The target is a nuclear transport factor 2 family protein from Actinomycetes. Its binding site is mostly strands and loops, where an arginine and a phenylalanine lie among glycines and other small residues. All structures and binding effects described here are computed, and none is measured.

Target sequence: MPTATELAQGWVDAANNSDRAAFRALFAPDAVVIDTGRKFEGIDNIERWSDREFIGANMRIEIERIDTKSDGATLHSKVHSDGFNGRAKVEFTVQDGLIHRVHI

The starting design is a helical minibinder of 77 residues: DDEFWEELFRLYEEAMEAIAEAGSDPERAVRLFKRIYRRVGDEEIKRELFDFFFYNVRLFYGASKAEARRLLREVKN

In silico complex, binder last:
Amino acid sequence: MPTATELAQGWVDAANNSDRAAFRALFAPDAVVIDTGRKFEGIDNIERWSDREFIGANMRIEIERIDTKSDGATLHSKVHSDGFNGRAKVEFTVQDGLIHRVHI
Amino acid sequence: DDEFWEELFRLYEEAMEAIAEAGSDPERAVRLFKRIYRRVGDEEIKRELFDFFFYNVRLFYGASKAEARRLLREVKN
Repeated sequence: MPTATELAQGWVDAANNSDRAAFRALFAPDAVVIDTGRKFEGIDNIERWSDREFIGANMRIEIERIDTKSDGATLHSKVHSDGFNGRAKVEFTVQDGLIHRVHI
Repeated sequence: DDEFWEELFRLYEEAMEAIAEAGSDPERAVRLFKRIYRRVGDEEIKRELFDFFFYNVRLFYGASKAEARRLLREVKN
């Protein structure tokens, strides 16, 4: 089973490789992404968000630090994309080797 | 360092609160953001905060780059 650190790395790798299938595989089916107060519930909504604002926006992520705890990880990064450019902090909640919550 | 990240992300939250409070009125969002922006002394934080707000104004209000640039013109006055 992937660890929280491996799932956070997977998030980064999926973006940097524009790998939609790898991105989808990270999530529990009922996972949620909360992006600066906007909530995207379930894998289909998460994929639509990603196609607009994450993978679809050509997101590139440089890891500065990943802090790990028993049920999650926090990714500190610099990002570049067709949309947002700057520093981003992403909090992952992980259970049974899948991401259940992402808070941006 | 951690203090830089904490201040930046607190300011990001304040910028999003300004958009939320403004509702469908982007000029009000800009006025509220200007209050936040003028309090920031660190130039790197100001640049990143401005870019964050610029992006979210475009996203939330469906504004083009030119429209967002016009809306935000007064922020740096």

The binder meets the site with helices 1 and 3. Its Phe4, Trp5, Leu8, Tyr12, Glu44 and Glu48 surround target Arg87, while its Phe52 and Tyr55 rest against target Phe84. Each step mutates the template, meaning the best design so far, and only an improvement is carried forward.

Here's what Leu8Ser does to this binder: it lowers predicted affinity. Leu8, in helix 1, lies against target Arg87, and with serine there the binder has no reliably modelled placement. Arginine has a long hydrocarbon stem beneath its charged tip, and a small polar residue probably covers that stem less well than leucine does.

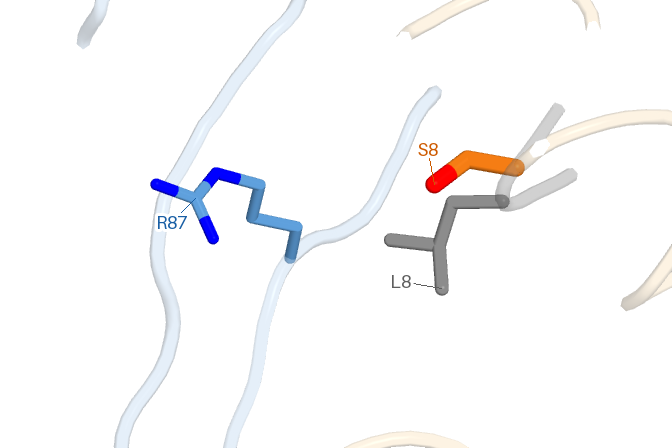
Leu8Ser beside target Arg87, with the variant overlaid on the earlier design's pose, the old side chain in gray, the new one in orange and the target in blue. Here and below, any dashes link polar atoms that lie close in one sampled model; only those that persist from model to model count as bonds in the text.

Swapped into the template, Leu59Ala impairs predicted binding. Leu59, in helix 3, leans on another target arginine, Arg38. The alanine variant cannot be placed with confidence, perhaps because a lone methyl group is too short to maintain that contact.

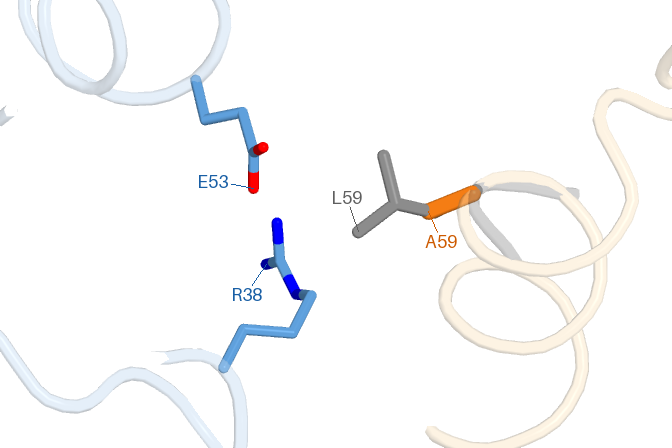
Leu59Ala overlaid on the earlier design's pose, near target Arg38 and Glu53.

The next variant pairs Arg35Glu with Asp51Asn, and it is predicted to bind more strongly than the template. Binder position 35, in helix 2, has no lasting contact with the target before or after. In helix 3, Asp51 grazes target Asn85, and Asn51 brushes target Phe84 as well. Binder Trp5 also gains contact with target Ala88. These small shifts don't clearly explain the gain, and neither mutation can be credited alone. Both enter the template.

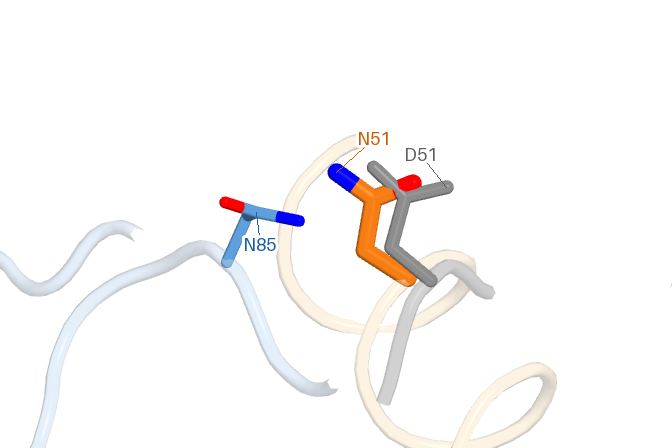
Asp51Asn next to target Asn85.

Predicted affinity following Asn56Leu turns out much higher. This helix 3 position only skims target Thr36 with either side chain, but binder Leu59 and Phe60 now both settle against that threonine. The benefit may be indirect: leucine is more hydrophobic than asparagine and better suited to a helix, so it could steady this stretch and position its neighbors. The template now includes Leu56.

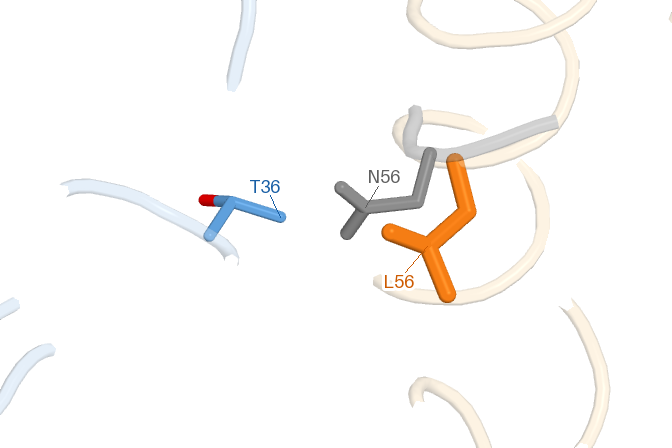
Asn56Leu beside target Thr36.

With Leu56Asn and Leu59Asp together, modelled binding worsens sharply. The variant has no dependable pose, whereas the template holds Leu59 against target Thr36 and Arg38. Restoring Asn56 undoes the previous step, which could by itself account for a large loss. Aspartate might seem a natural partner for target Arg38, but any attraction it offers fails to rescue this pair.

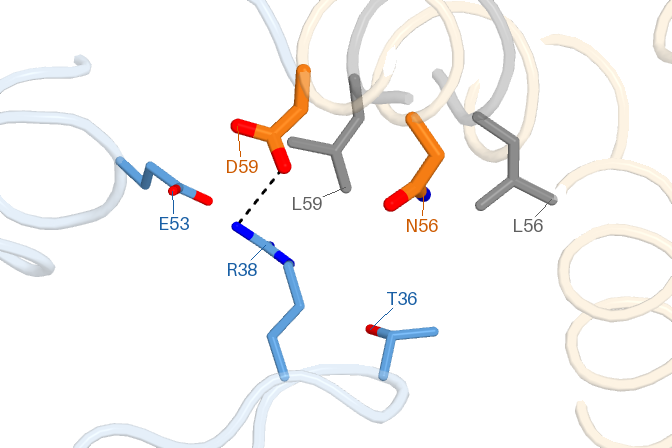
Leu56Asn and Leu59Asp with target Thr36, Arg38 and Glu53.

Here's what Tyr55Asn does: it greatly lowers predicted affinity. The Tyr55 ring extends from helix 3 over target Gly83 and Phe84, and without it the binder's placement becomes uncertain. Glycine leaves the backbone exposed, which suits a broad, flat ring. Asparagine is probably too small and polar to cover the same surface.

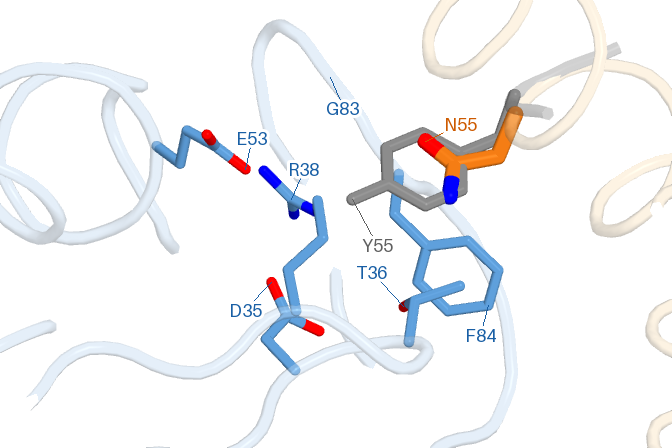
Tyr55Asn among target residues including Gly83 and Phe84.

Introduced into the template, Arg70Glu leaves predicted binding about the same. Position 70 is in binder helix 4, where neither side chain keeps any contact with the target, which likely explains why even a charge reversal is tolerated. The template keeps Arg70.

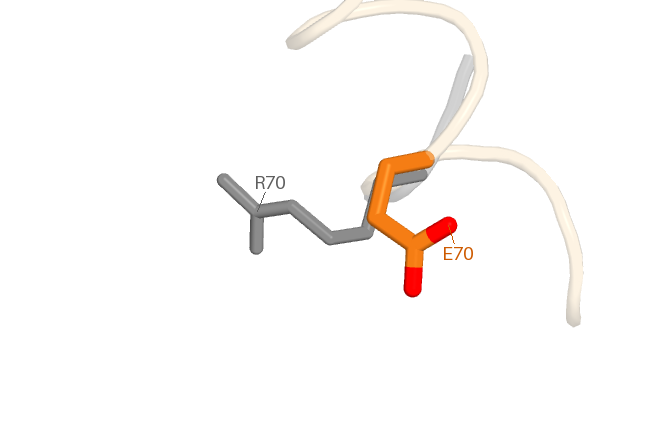
Arg70Glu, with no target residue near enough to be drawn.

The variant carrying Tyr12Phe and Leu56Arg is predicted to bind far less strongly than the template. Tyr12, in helix 1, touches target Phe84 and hydrogen bonds to the backbone of target Arg87. Phenylalanine keeps the ring but lacks the hydroxyl for such a bond, while Arg56 puts a charge where leucine has proved helpful. No trustworthy pose emerges, and either mutation or both could be responsible.

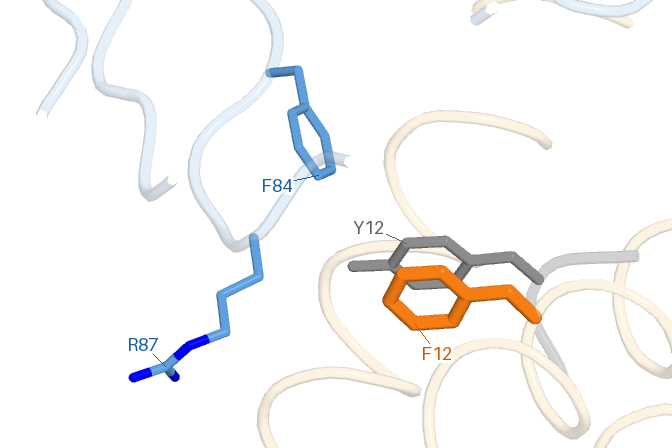
Tyr12Phe with target Phe84 and Arg87.

Computed affinity after Tyr55Val and Phe60Ser comes out much lower. Helix 3 gives up two rings at once, one lying over target Gly83 and Phe84 and the other against target Thr36, and the binder no longer has a well-defined position. The loss agrees with Tyr55Asn, but it doesn't reveal how much Phe60 matters on its own.

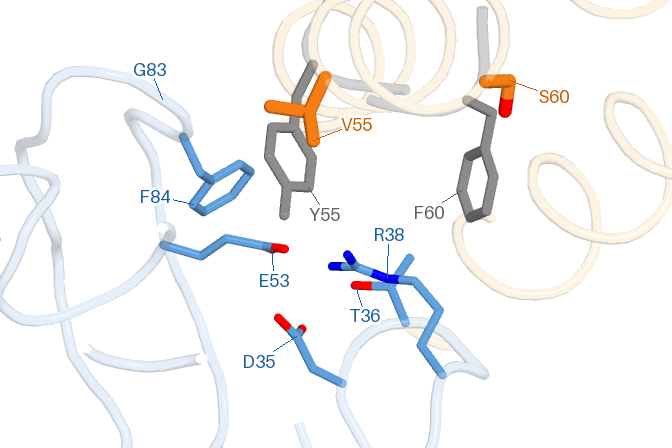
Tyr55Val and Phe60Ser near target Thr36, Arg38, Gly83 and Phe84.

For Leu8Tyr, predicted binding worsens greatly. Tyrosine still lies against target Arg87, but binder Tyr12 and Glu48 both lose their hydrogen bonds to that residue's backbone, and binder Trp5 parts from target Ala88. The larger ring seems to push its neighbors out of place. Taken with Leu8Ser, this suggests that position 8 needs a hydrophobic side chain of moderate size.

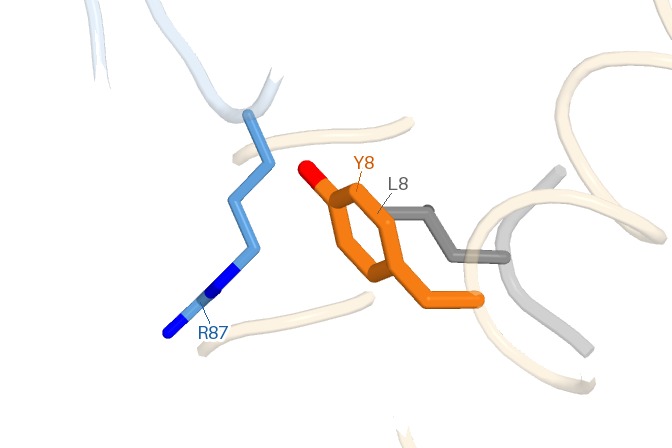
Leu8Tyr beside target Arg87.

Here's what Trp5Asn and Phe9Glu do together: they cut predicted affinity steeply. In the template, Trp5 reaches from helix 1 across target Glu64, His76, Ser77, Arg87 and Ala88, hydrogen bonding to the glutamate. One turn along, Phe9 covers target Ala88 and Lys89. With smaller, polar replacements, the complex cannot be modelled confidently. Lost hydrophobic surface is a likely cause, though the two mutations aren't separated here.

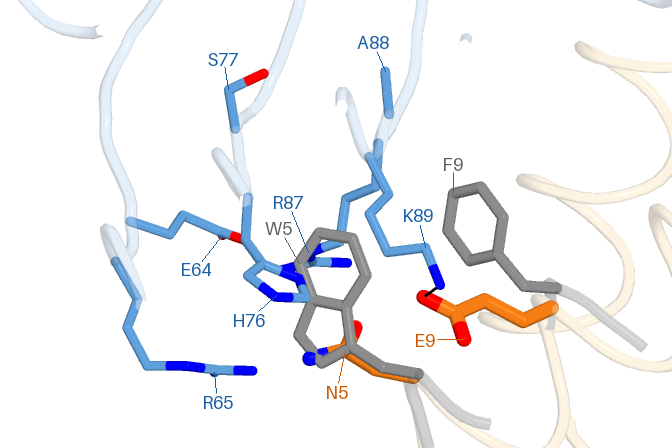
Trp5Asn and Phe9Glu facing target residues including Glu64, His76, Arg87 and Lys89.

Placed in the template alone, Trp5Val weakens predicted binding. Valine makes only glancing contact with target His76 and Arg87, and the hydrogen bond to target Glu64 is gone. Being hydrophobic is apparently not enough at position 5, where the breadth of tryptophan lets it span neighboring strands.

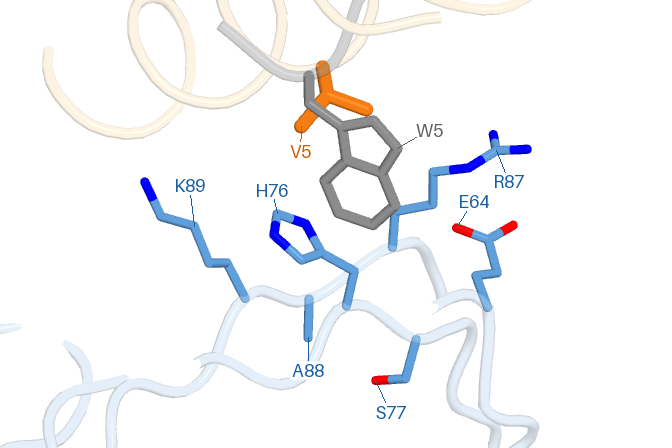
Trp5Val near target Glu64, His76, Ser77 and Arg87.

The Leu59Arg variant is expected to bind less strongly than the template. Arg59 still lies along target Arg38, but this brings two positive charges close together. The contact with target Thr36 disappears, and binder Tyr55 slips off target Gly83. Repulsion and poorer packing probably both contribute, and leucine remains the favored residue among those tried here.

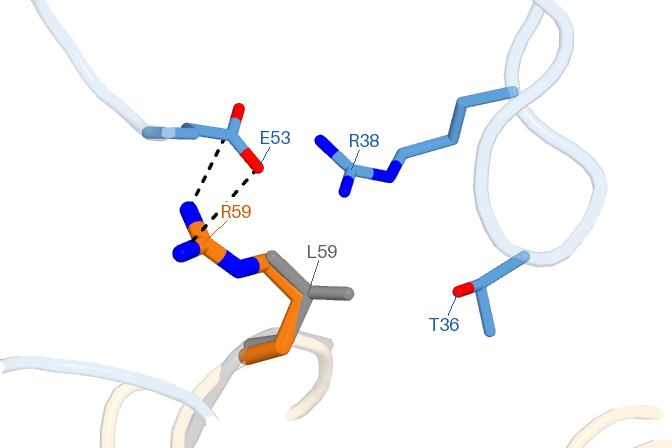
Leu59Arg with target Thr36, Arg38 and Glu53.

Predicted affinity following Met16Ser and Glu44Trp turns out far lower. In helix 1, Met16 rests on target Thr36, which serine scarcely reaches. In helix 3, Glu44 forms a salt bridge with target Arg87, while tryptophan finds no stable partner. Binder Trp5 also loses target Ala88, and binder Leu59 loses target Thr36. Two parts of the interface suffer at once, so the blame can't be assigned to one mutation.

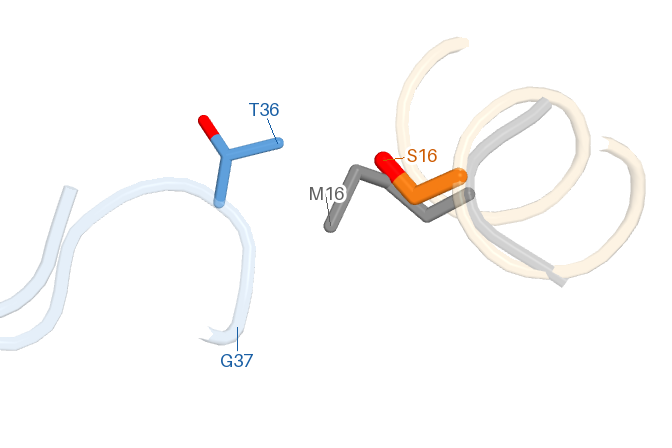
Met16Ser beside target Thr36 and Gly37.

When Tyr12Met is combined with Tyr55Phe, modelled binding becomes much worse. Phe55 preserves the contacts with target Gly83 and Phe84. Met12, however, only brushes target Phe84 and Arg87 and makes no backbone hydrogen bond, and binder Trp5 again leaves target Ala88. The contacts point toward position 12, although that remains an inference because neither mutation is tested alone.

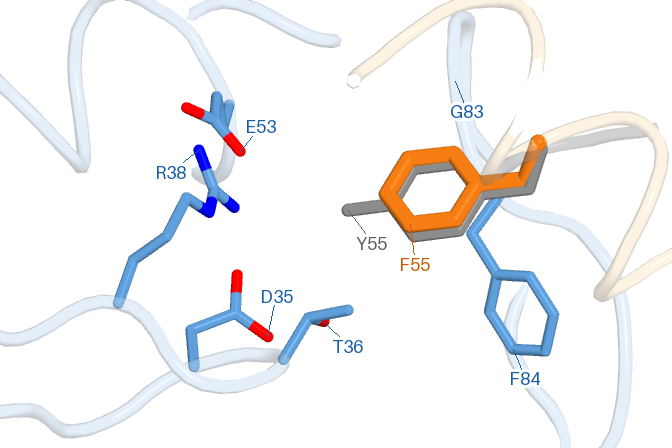
Tyr55Phe among target residues including Gly83 and Phe84.

Here's what Phe9Tyr does to the binder: it keeps predicted affinity roughly unchanged. Tyrosine covers target Ala88 and Lys89 as phenylalanine does, and its added hydroxyl brings no evident benefit. Binder Trp5 loses touch with target Ala88 here too, which suggests that this contact is not decisive by itself. The mutation is not carried forward.

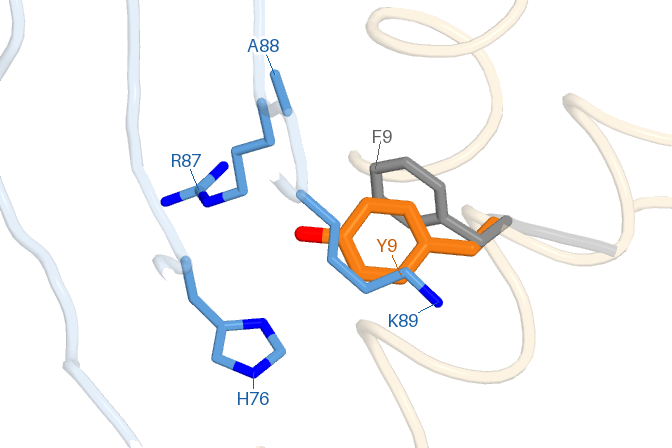
Phe9Tyr with target His76, Arg87, Ala88 and Lys89.

Swapped into the template, Glu48Tyr severely impairs predicted binding. From helix 3, Glu48 lies against target Arg87, pairs with its charge and hydrogen bonds to its backbone. Tyrosine still touches that arginine and also reaches target Gly86, but it makes neither polar interaction. Surface contact seems a poor substitute for a well-placed carboxylate.

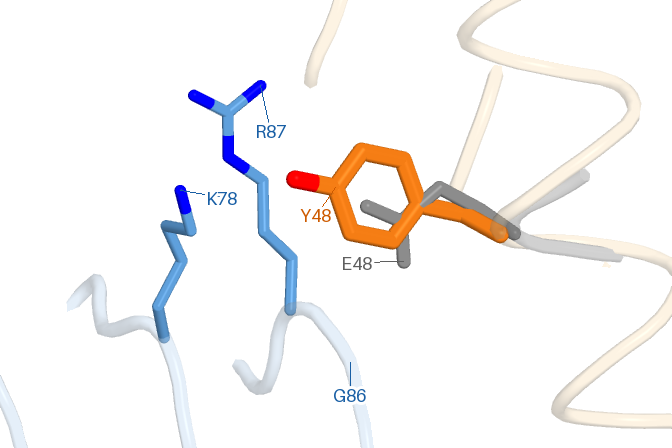
Glu48Tyr near target Lys78, Gly86 and Arg87.

The Phe9Met variant is predicted to bind more strongly than the template. Methionine stays against target Lys89 and gives up the contact with target Ala88. Its flexible, nonpolar chain may fit the lysine's stem more comfortably than either ring, though the contacts alone don't explain the gain. Met9 joins the template.

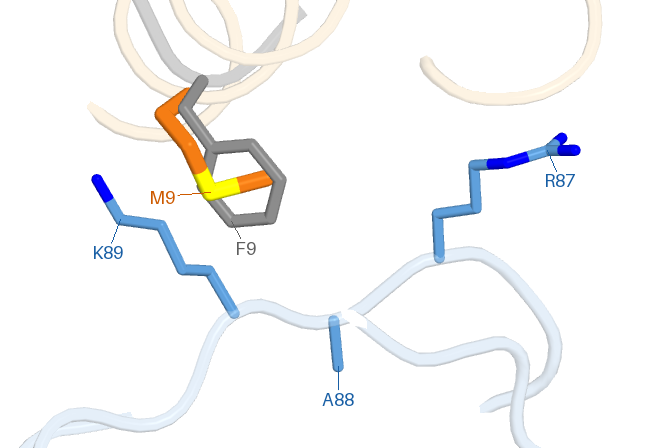
Phe9Met beside target Arg87, Ala88 and Lys89.

The best design overall carries Phe9Met, Arg35Glu, Asp51Asn and Asn56Leu. It is predicted to bind far better than the starting design, and its interface is modelled with confidence.

Final sequence: DDEFWEELMRLYEEAMEAIAEAGSDPERAVRLFKEIYRRVGDEEIKRELFNFFFYLVRLFYGASKAEARRLLREVKN

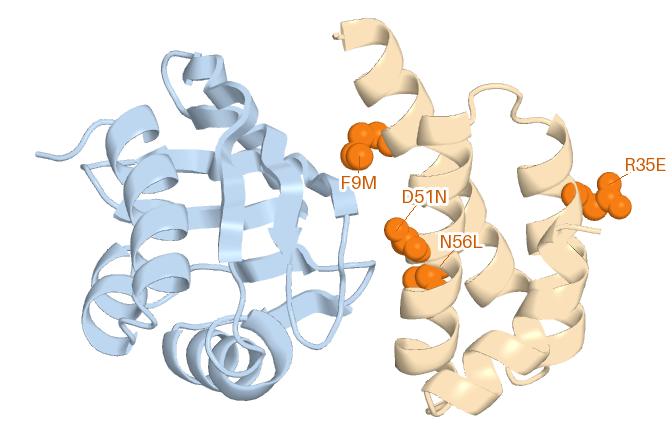
The whole final complex, with the target in pale blue, the binder in pale orange and the side chains that differ from the start as orange spheres.

The predictions favor a binder that encloses target Arg87 and satisfies each part of it. In this design, Glu44 and Glu48 meet its charge, Tyr12 and Glu48 hydrogen bond to its backbone, and Phe4, Trp5 and Leu8 supply nonpolar cover. Single mutations support an acid at binder position 48, a broad ring at 5 and a medium hydrophobic side chain at 8. The case for Tyr12 and Glu44 rests on contacts and paired mutations. Nearby, binder Asp2 pairs with target Arg65, and methionine is preferred to phenylalanine or tyrosine at position 9, facing target Lys89.

The rest of the site favors hydrophobic packing. Binder rings at 52 and 55 cover the loop around target Phe84, Met16 meets target Thr36, and Leu59 and Phe60 lie across target Thr36 and Arg38. Leucine at binder position 56 brings a large predicted gain despite hardly touching the target. The changes to avoid, by these predictions, are shrinking the side chains at 5, 8, 55 or 59, crowding position 8 with a ring, setting a positive charge against target Arg38, and trading the polar bonds to target Arg87 for bulk.